# Fitting a helical minibinder to shikimate kinase

A lysine sat in a loop of the target site, right beside an aspartate. Its side chain offered two kinds of chemistry: a charged tip and a long hydrocarbon stem. The target was shikimate kinase from Bacillota, and the binder was a 72-residue minibinder. All structures and outcomes described here came from computation, and none was measured in an experiment.

Target sequence: MLIALIGDSCTGKSSIAEQLRSSMAATVFSGKDYLRLAKDETTAAALFKEQLAAAVAGGAIVYVISEPEQLDLLPKGALRVLVTASLETIQRRFTERMHGTLPAPVADMLKRKHGRFEAGEYALRIDTDQMSAAEACSRILSISLQDKAE

Starting binder: MSKRAIIEIQDLLIEIIEKRGKPEGLEFIKDFFDDFEPDPKEIKIFKEIIKSDPDLSEDDKKKLLKLLDKLQ

The two are predicted to dock like this:
């Protein structure tokens, strides 16, 4: 099973991924972690694509995606989950990570990048303004079981 | 573009954070690289944070600044 958690930074994707890791014994990759698979970037990407494709057929991988170019690594059959939060929530969560300060250029960057993934096609859309990570994990697992029954 | 430098920056930041506890500016930069590739404006901000960090050794500053240059 391959689950892609897709969305802007600080939408709560990492908390959901941790819940899925615990519930499924899944391997979690985030962003550019796949570059650790080999010294050569092209080789690392190829090895990662092979692992993702194998996970569609069996096993369990969660891939956390925050940059649009990372979508190109996904094979057919990945369960695509959009994770959103309001810009206000994203900026607040980022400020908390930064111990109470949010530099204006970073706030502007978050605003410019907000909503970049919303136009895509997803099996599930999760708004973490409204839904906890545990509830989101349960929703994702429920849909995964339906896909297996088909 | 050297996406490899991002991994090297993350590894060095993890090592520094583990050795010295939790320097606030470095945790921010580490958390940023988990989610983003920085653009040139963001790289400039990170360089300023690193240069002004009171707890970072000059050797560690030099290593981090050299790796950030590889992203440009």
């Amino acid at each position: 099973m391959l689950i892609a958690l897709i969305g802007d930074s600080c939408t709560g994707k990492s908390s959901i991924a941790e819940q899925l890791r615990s519930s499924m014994a899944a391997t979690v990759f985030s962003g550019k972690d796949y570059l650790r698979l080999a010294k050569d970037e092209t080789t690392a990407a190829a090895l990662f694509k092979e692992q993702l494709a194998a996970a569609v057929a069996g096993g369990a991988i969660v891939y956390v995606i925050s940059e649009p170019e990372q979508l190109d690594l996904l094979p057919k059959g990945a369960l695509r989950v959009l994770v959103t939060a309001s810009l206000e929530t994203i900026q607040r969560r980022f400020t908390e990570r930064m111990h109470g300060t949010l530099p204006a250029p970073v706030a502007d960057m978050l605003k410019r990048k907000h909503g970049r993934f919303e136009a895509g096609e997803y099996a599930l859309r999760i708004d973490t303004d409204q839904m906890s990570a545990a509830e989101a994990c349960s929703r994702i697992l429920s849909i995964s079981l339906q896909d297996k029954a088909e | 573009m050297s996406k490899r430098a991002i991994i090297e920056i993350q590894d060095l930041l993890i090592e520094i954070i583990e050795k010295r506890g939790k320097p606030e500016g470095l945790e921010f930069i580490k958390d940023f690289f988990d989610d983003f590739e920085p653009d040139p404006k963001e790289i400039k901000i990170f360089k300023e944070i690193i240069k002004s960090d009171p707890d970072l050794s000059e050797d560690d500053k030099k290593k981090l600044l050299k790796l950030l240059d590889k992203l440009q």

Each step altered the parent sequence, meaning the best binder up to that point, and was compared with it. The starting binder could not be placed reliably on the target.

## Along the binder's three helices

The first step combined M1F, I6L and Q10N, and predicted affinity stayed about level. An aromatic first residue, a reshaped hydrophobic side chain and a shorter amide left the binder without a dependable placement. None was kept.

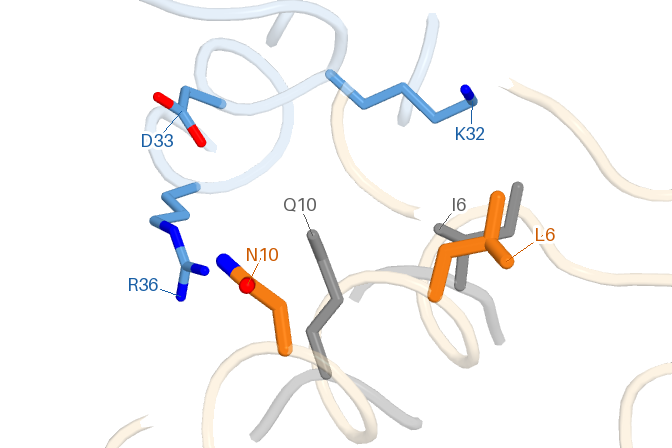
I6L and Q10N are shown with old side chains in gray, new ones in orange, and target Lys32, Asp33 and Arg36 in blue. Only one of the repeated predictions is pictured each time, with dashes for its possible hydrogen bonds; the description keeps to bonds found in a majority of the models.

K41R came next and made little difference to the calculation. Exchanging one positive side chain for another in helix 3 left the binding mode unresolved, and the parent sequence stood.

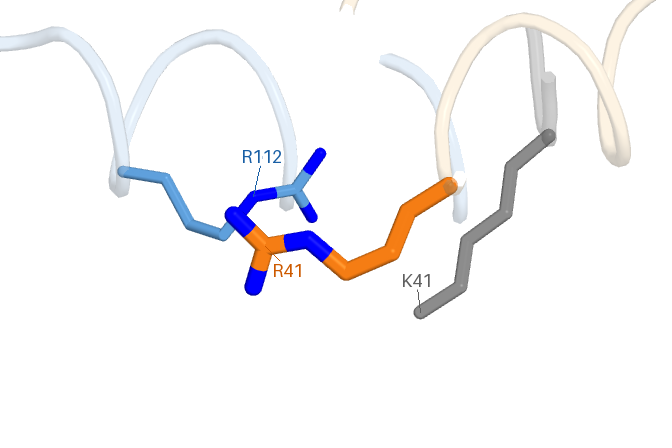
K41R is shown with target Arg112.

With R4K, I7V and D35E, the design was expected to bind about as well as before. These conservative changes preserved charge or hydrophobic character, produced no convincing complex, and were set aside.

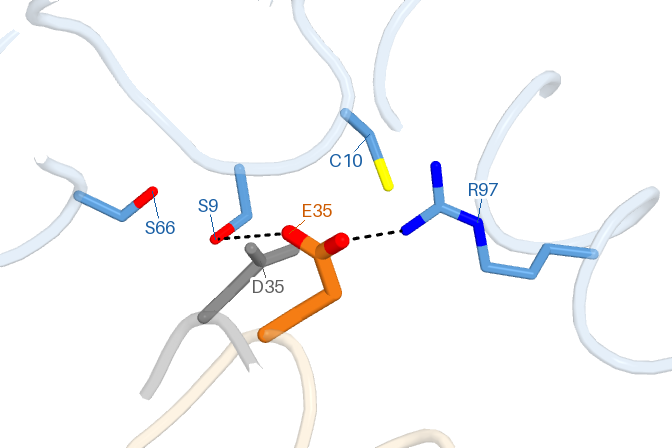
D35E appears with target Ser9, Cys10, Ser66 and Arg97.

The next step made K3V alone, and predicted affinity rose. The binder now took a definite position, with its Val3 in helix 1 resting against target Leu35 and Glu41. A compact hydrophobic group probably suited the leucine better than a long, charged lysine did. This design became the parent sequence.

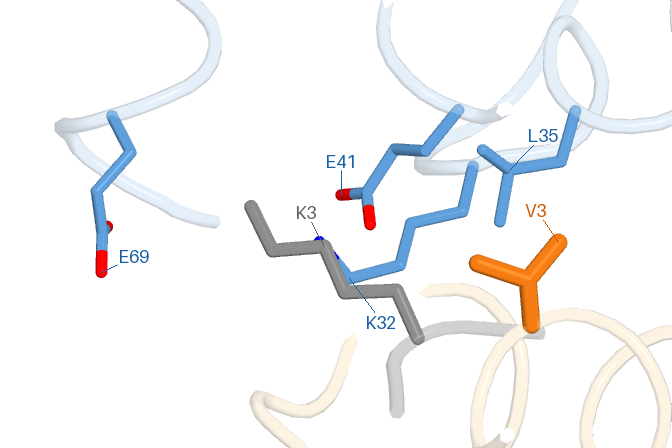
K3V is shown with target Lys32, Leu35, Glu41 and Glu69.

## Contacts at target Arg36, Val106 and Ser14

Q10M and I45V together were strongly disfavored by the calculation. Binder Gln10 had hydrogen-bonded to and lain against target Arg36, while binder Ile45 had met target Pro105, Val106 and Met109. The variant had no reliable placement and was dropped. Losing the glutamine's hydrogen bond was a plausible cause, although this step did not separate the two changes.

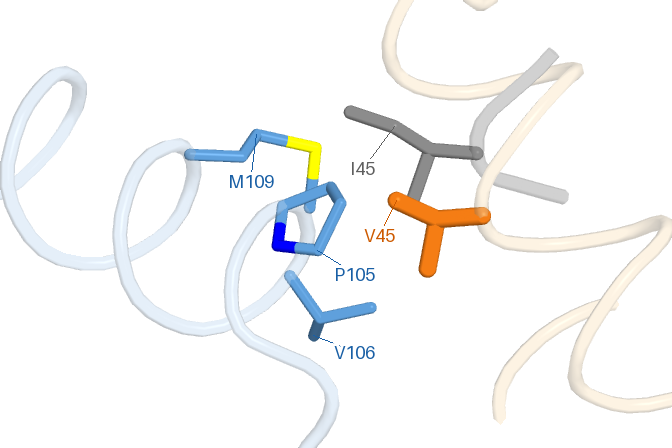
I45V, laid onto the earlier design's pose, appears with target Pro105, Val106 and Met109.

After D31A and D55Y, predicted affinity fell. The two binder aspartates had only grazed target Ser14 and His99, respectively, yet the variant's position became uncertain. Such faint contacts did not explain the loss, and both aspartates stayed.

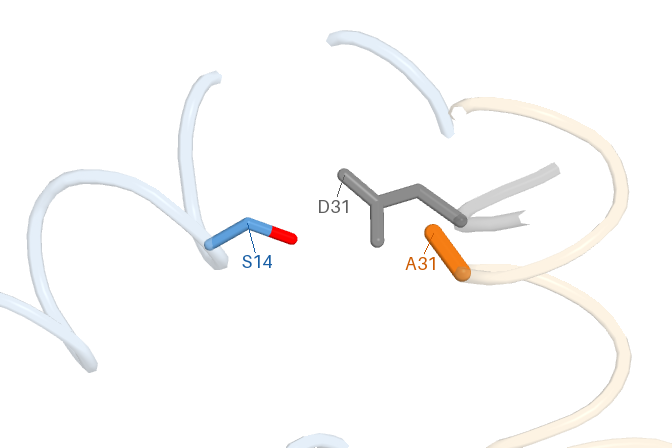
D31A, laid onto the earlier design's pose, appears with target Ser14.

## Binder helix 2 and the following loop

F32M, F33Y and S52A gave a design expected to be a much stronger binder. Binder Met32 kept the phenylalanine's contacts with target Ser9 and Phe94 but gave up Met109 and Leu110. Binder Phe33 had lacked a steady partner, whereas Tyr33 lay against target Lys32 and hydrogen-bonded to it through the backbone. Binder Ala52, like the serine before it, only brushed the target around Met98.

Elsewhere, binder Met1 and Ile6 gained contacts with target Glu41 and Lys32, respectively, and binder Gln10 formed a hydrogen bond to target Asp33. This suggested that helix 1 had also settled more closely. All three changes were carried forward, with their separate contributions unresolved.

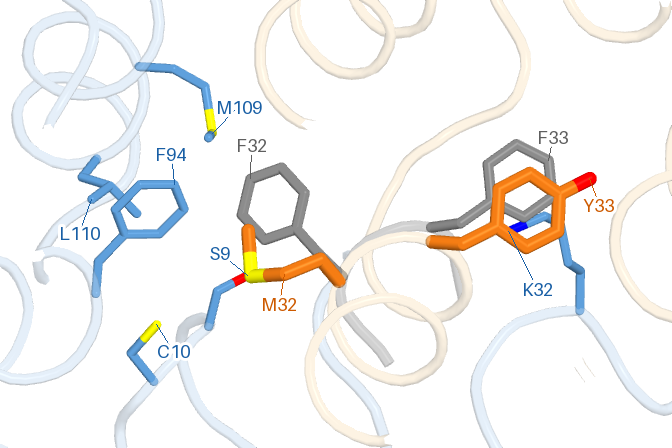
F32M and F33Y are shown with target Ser9, Lys32, Phe94, Met109 and Leu110.

F36N followed, and predicted affinity fell sharply. Binder Asn36 still touched target Met109 and added hydrogen bonds to Ser9 and Lys113, but lost Phe36's backbone hydrogen bond to target Lys32. Binder Met1, Ile6 and Ile7 also lost contacts. The phenylalanine, which was retained, may have seated this loop in a way that the new polar contacts could not reproduce.

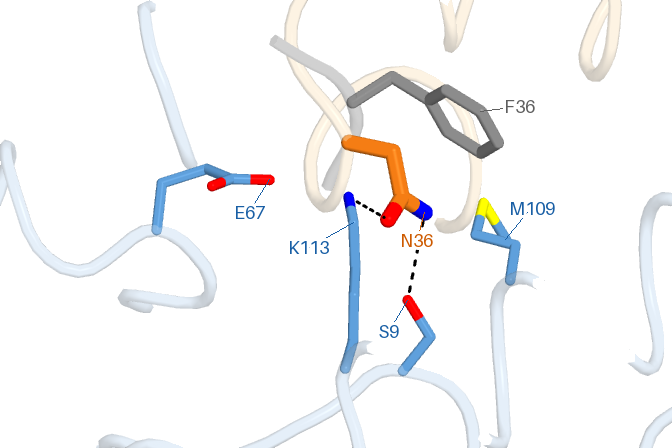
F36N appears with target Ser9, Glu67, Met109 and Lys113.

Pairing I7L with F28Y was expected to give a weaker binder. Binder position 7 met target Leu35 and Arg36 either way. At binder position 28, tyrosine kept target Cys10, Phe94 and Arg97 but lost Met98. A hydroxyl may have fitted this largely hydrophobic patch poorly, though the leucine could have contributed. Neither change was adopted.

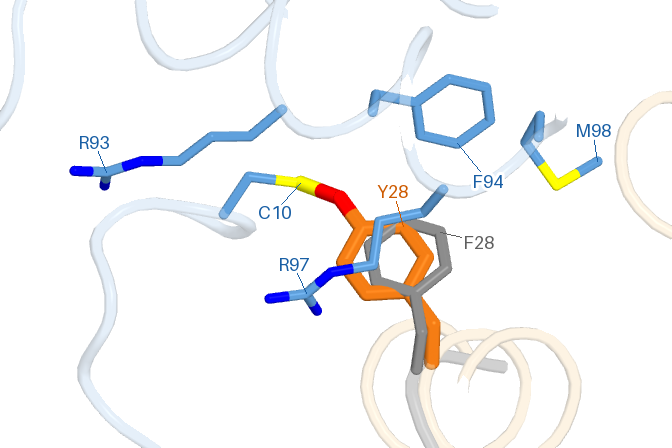
F28Y is shown with target Cys10, Phe94, Arg97 and Met98.

E37S with K44R was favored by the calculation. Binder Glu37 had pressed against target Glu67 with its negative charge near Glu69. Serine preserved the Glu67 contact without that charge, while binder position 44 had no lasting target contact before or after. Relief of repulsion was therefore the likelier explanation, and both changes entered the parent sequence.

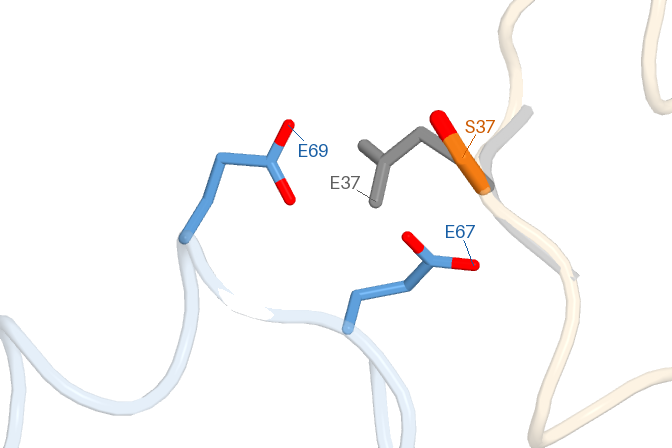
E37S appears with target Glu67 and Glu69.

The reversal Y33F lowered predicted affinity by a large margin. Binder Phe33 kept the backbone hydrogen bond to target Lys32 but no longer packed against it. Binder Ile6, Gln10 and Asp35 lost interactions with target Lys32, Asp33 and Ser9, respectively, although binder Lys30 gained a salt bridge to target Asp33. Since only a hydroxyl had been removed, that group apparently helped position the ring and the surrounding interface. Tyrosine stayed.

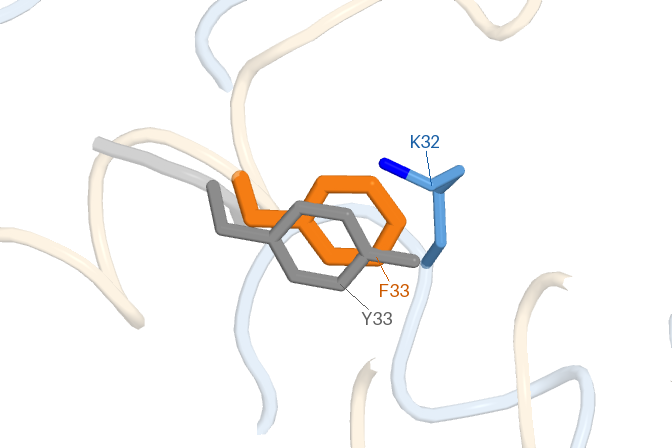
Y33F is shown with target Lys32.

## The flanking helices and charged contacts

With I45V and P54T, predicted affinity rose. Binder Val45 touched target Pro105 as well as Val106 and Met109, which isoleucine had contacted in the parent sequence. Binder Pro54 had rested on target Met98 and His99. Threonine merely skimmed His99, but neighboring binder Asp55 gained a hydrogen bond to that histidine, perhaps because removing the proline freed the loop. The changes were kept as a pair.

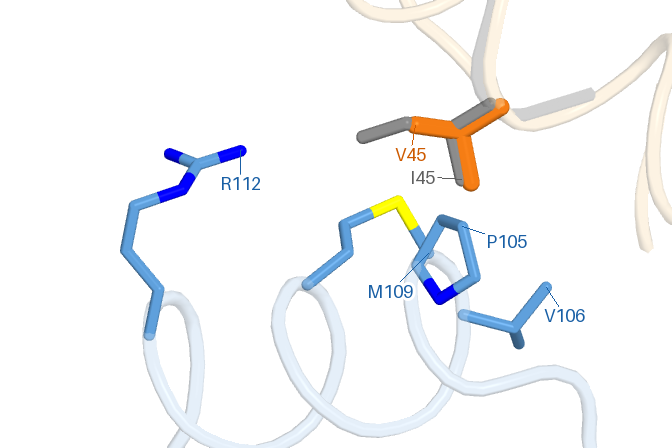
I45V appears with target Pro105, Val106, Met109 and Arg112.

R4E and I6V left predicted affinity essentially unchanged. Binder position 4 had no consistent partner with either charge, and binder Val6 still reached target Lys32 and Leu35. Binder Met1 and Val3 picked up target Leu35 and Lys39, respectively, while binder Val45 lost target Pro105. The parent sequence was retained.

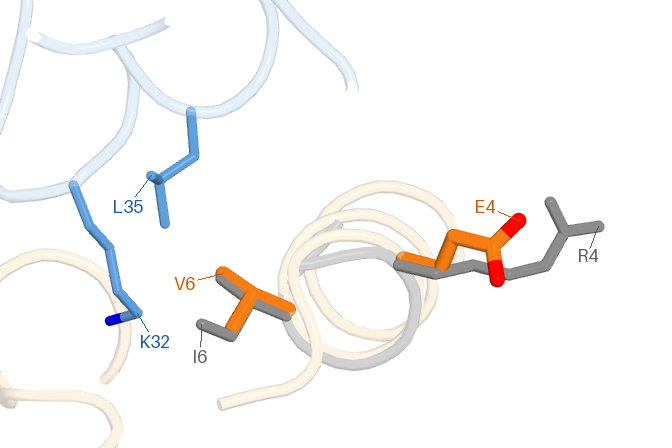
I6V and R4E are shown with target Lys32 and Leu35.

K41R, tried on this newer parent sequence, was neutral in the calculation and was not kept. Neither lysine nor arginine engaged the target steadily, which probably explained the indifference.

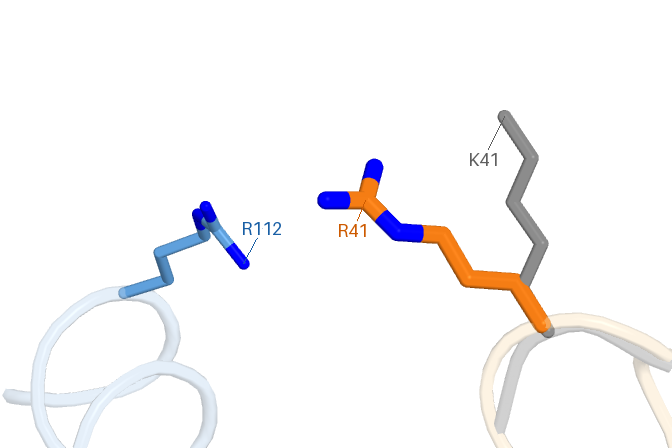
K41R appears with target Arg112.

D34Q and E42D produced a design expected to be a weaker binder. Binder Gln34 stayed against target Ser30 and replaced a like-charge approach to Asp33 with a hydrogen bond. Binder Asp42 remained near target Glu67, kept the salt bridge to Lys113 and added one to Arg112. However, binder Lys41 now approached the similarly charged target Arg112, and binder Val45 lost target Pro105. Those costs may have outweighed the attractive local chemistry, and the pair was discarded.

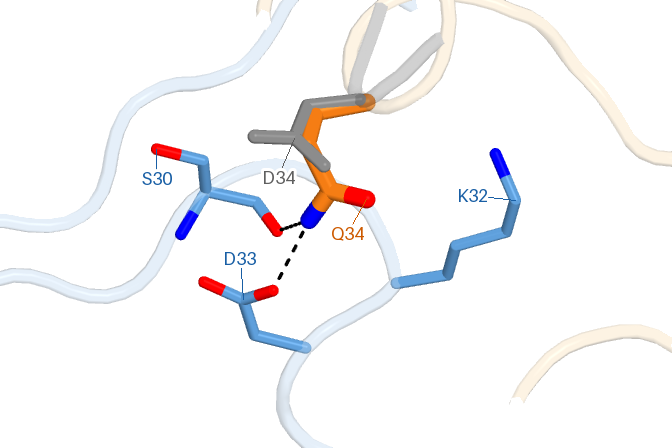
D34Q is shown with target Ser30, Lys32 and Asp33.

## Around target Lys32 and the hydrophobic patches

When V3I, Y33F and A52K were combined, predicted affinity dropped steeply. Binder Ile3 added target Asp40 to its partners, and binder position 52 remained peripheral. Binder Phe33 lost the backbone hydrogen bond and scarcely reached target Lys32, while binder Met1, Ile7 and Gln10 each lost an interaction. The earlier result for Y33F alone made it the leading suspect. None of the three was kept.

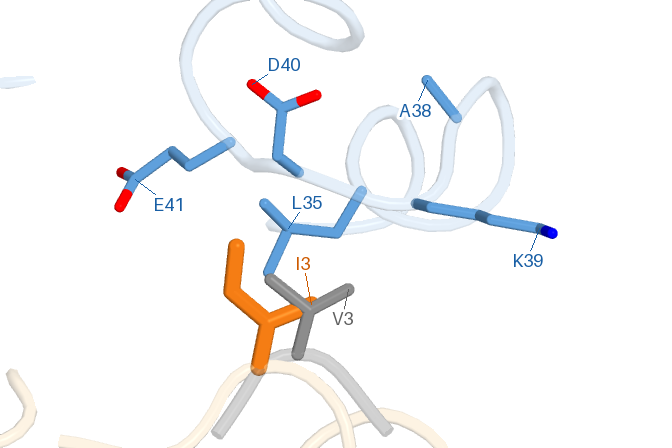
V3I appears with target Leu35, Asp40 and Glu41.

Y33E on its own was heavily disfavored by the calculation. Binder Tyr33 had packed against and hydrogen-bonded to target Lys32, but with glutamate the binder could no longer be placed with confidence. An opposite charge was apparently no substitute for a tyrosine lying against the lysine, so the change was rejected.

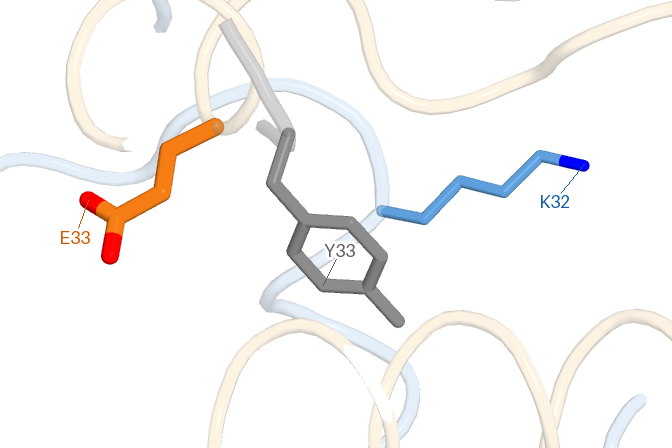
Y33E is shown with target Lys32.

I7V with V45I was expected to bind about as well as the parent sequence, which stayed in place. Binder position 7 still met target Leu35 and Arg36, and position 45 still met target Pro105, Val106 and Met109. Binder Gln10 moved a hydrogen bond from target Asp33 to the backbone of Lys32. Both positions seemed to tolerate either branched side chain, unless opposing effects canceled.

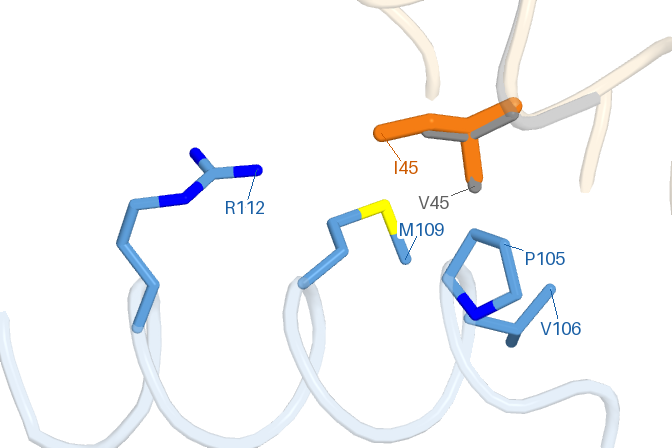
V45I appears with target Pro105, Val106, Met109 and Arg112.

F28W and F36Y brought a large fall in predicted affinity. Binder Trp28 exchanged target Met98 for Arg93. Binder Tyr36 lost the hydrogen bond to target Lys32, bonded to the backbone of Ser9, and spread onto Ser66, Glu67 and Lys113. Binder Ile6 and Tyr33 lost interactions with target Lys32, and binder Met1 lost target Glu41. As with asparagine, a polar group at position 36 may have drawn the loop toward other partners, though the tryptophan could have shared the blame. Both changes were dropped.

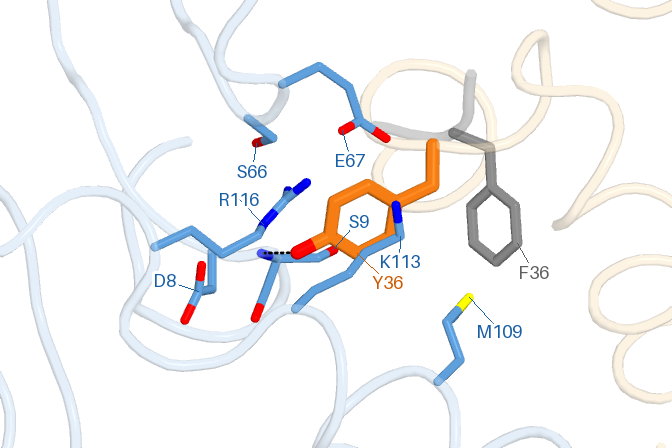
F36Y is shown with target Ser9, Ser66, Glu67, Met109 and Lys113.

## The whole interface

The best design carried K3V, F32M, F33Y, E37S, K44R, I45V, S52A and P54T. It had a confidently modeled interface and was expected to be a far stronger binder than the starting design.

Final binder: MSVRAIIEIQDLLIEIIEKRGKPEGLEFIKDMYDDFSPDPKEIRVFKEIIKADTDLSEDDKKKLLKLLDKLQ

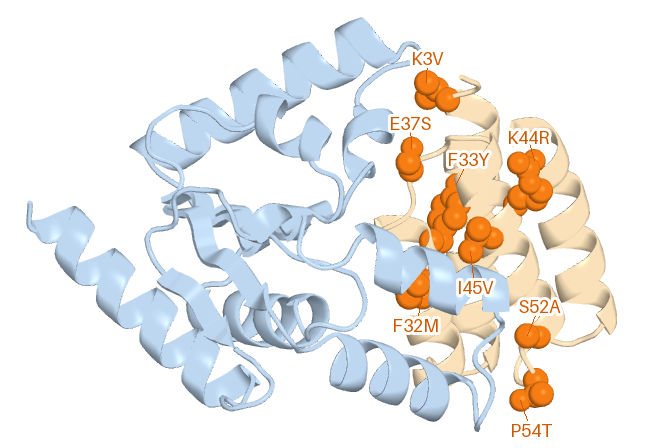
The final complex is shown with the target in pale blue, the binder in pale orange, and side chains that differ from the start as orange spheres.

The predictions favored a binder gathered around target Lys32, with tyrosine at binder position 33 and phenylalanine at 36. In helix 1, they favored valine at 3 and accepted small branched hydrophobic residues at 6 and 7, all against target Leu35. Binder Gln10 and Asp11 supplied polar partners for target Arg36, and binder Asp35 paired with target Lys13, although these were never tested singly.

On the hydrophobic side, the favored design set binder Phe28, Met32 and Ile49 against target Phe94, and either valine or isoleucine at binder position 45 could cover target Val106 and Met109. A small neutral residue at binder position 37 appeared to suit target Glu67 and Glu69.

The predictions argued against replacing binder Tyr33, adding polar groups at 36 and, less certainly, enlarging binder Phe28. Extra hydrogen bonds or salt bridges did not raise predicted affinity when they came at the expense of packing around target Lys32 or Pro105.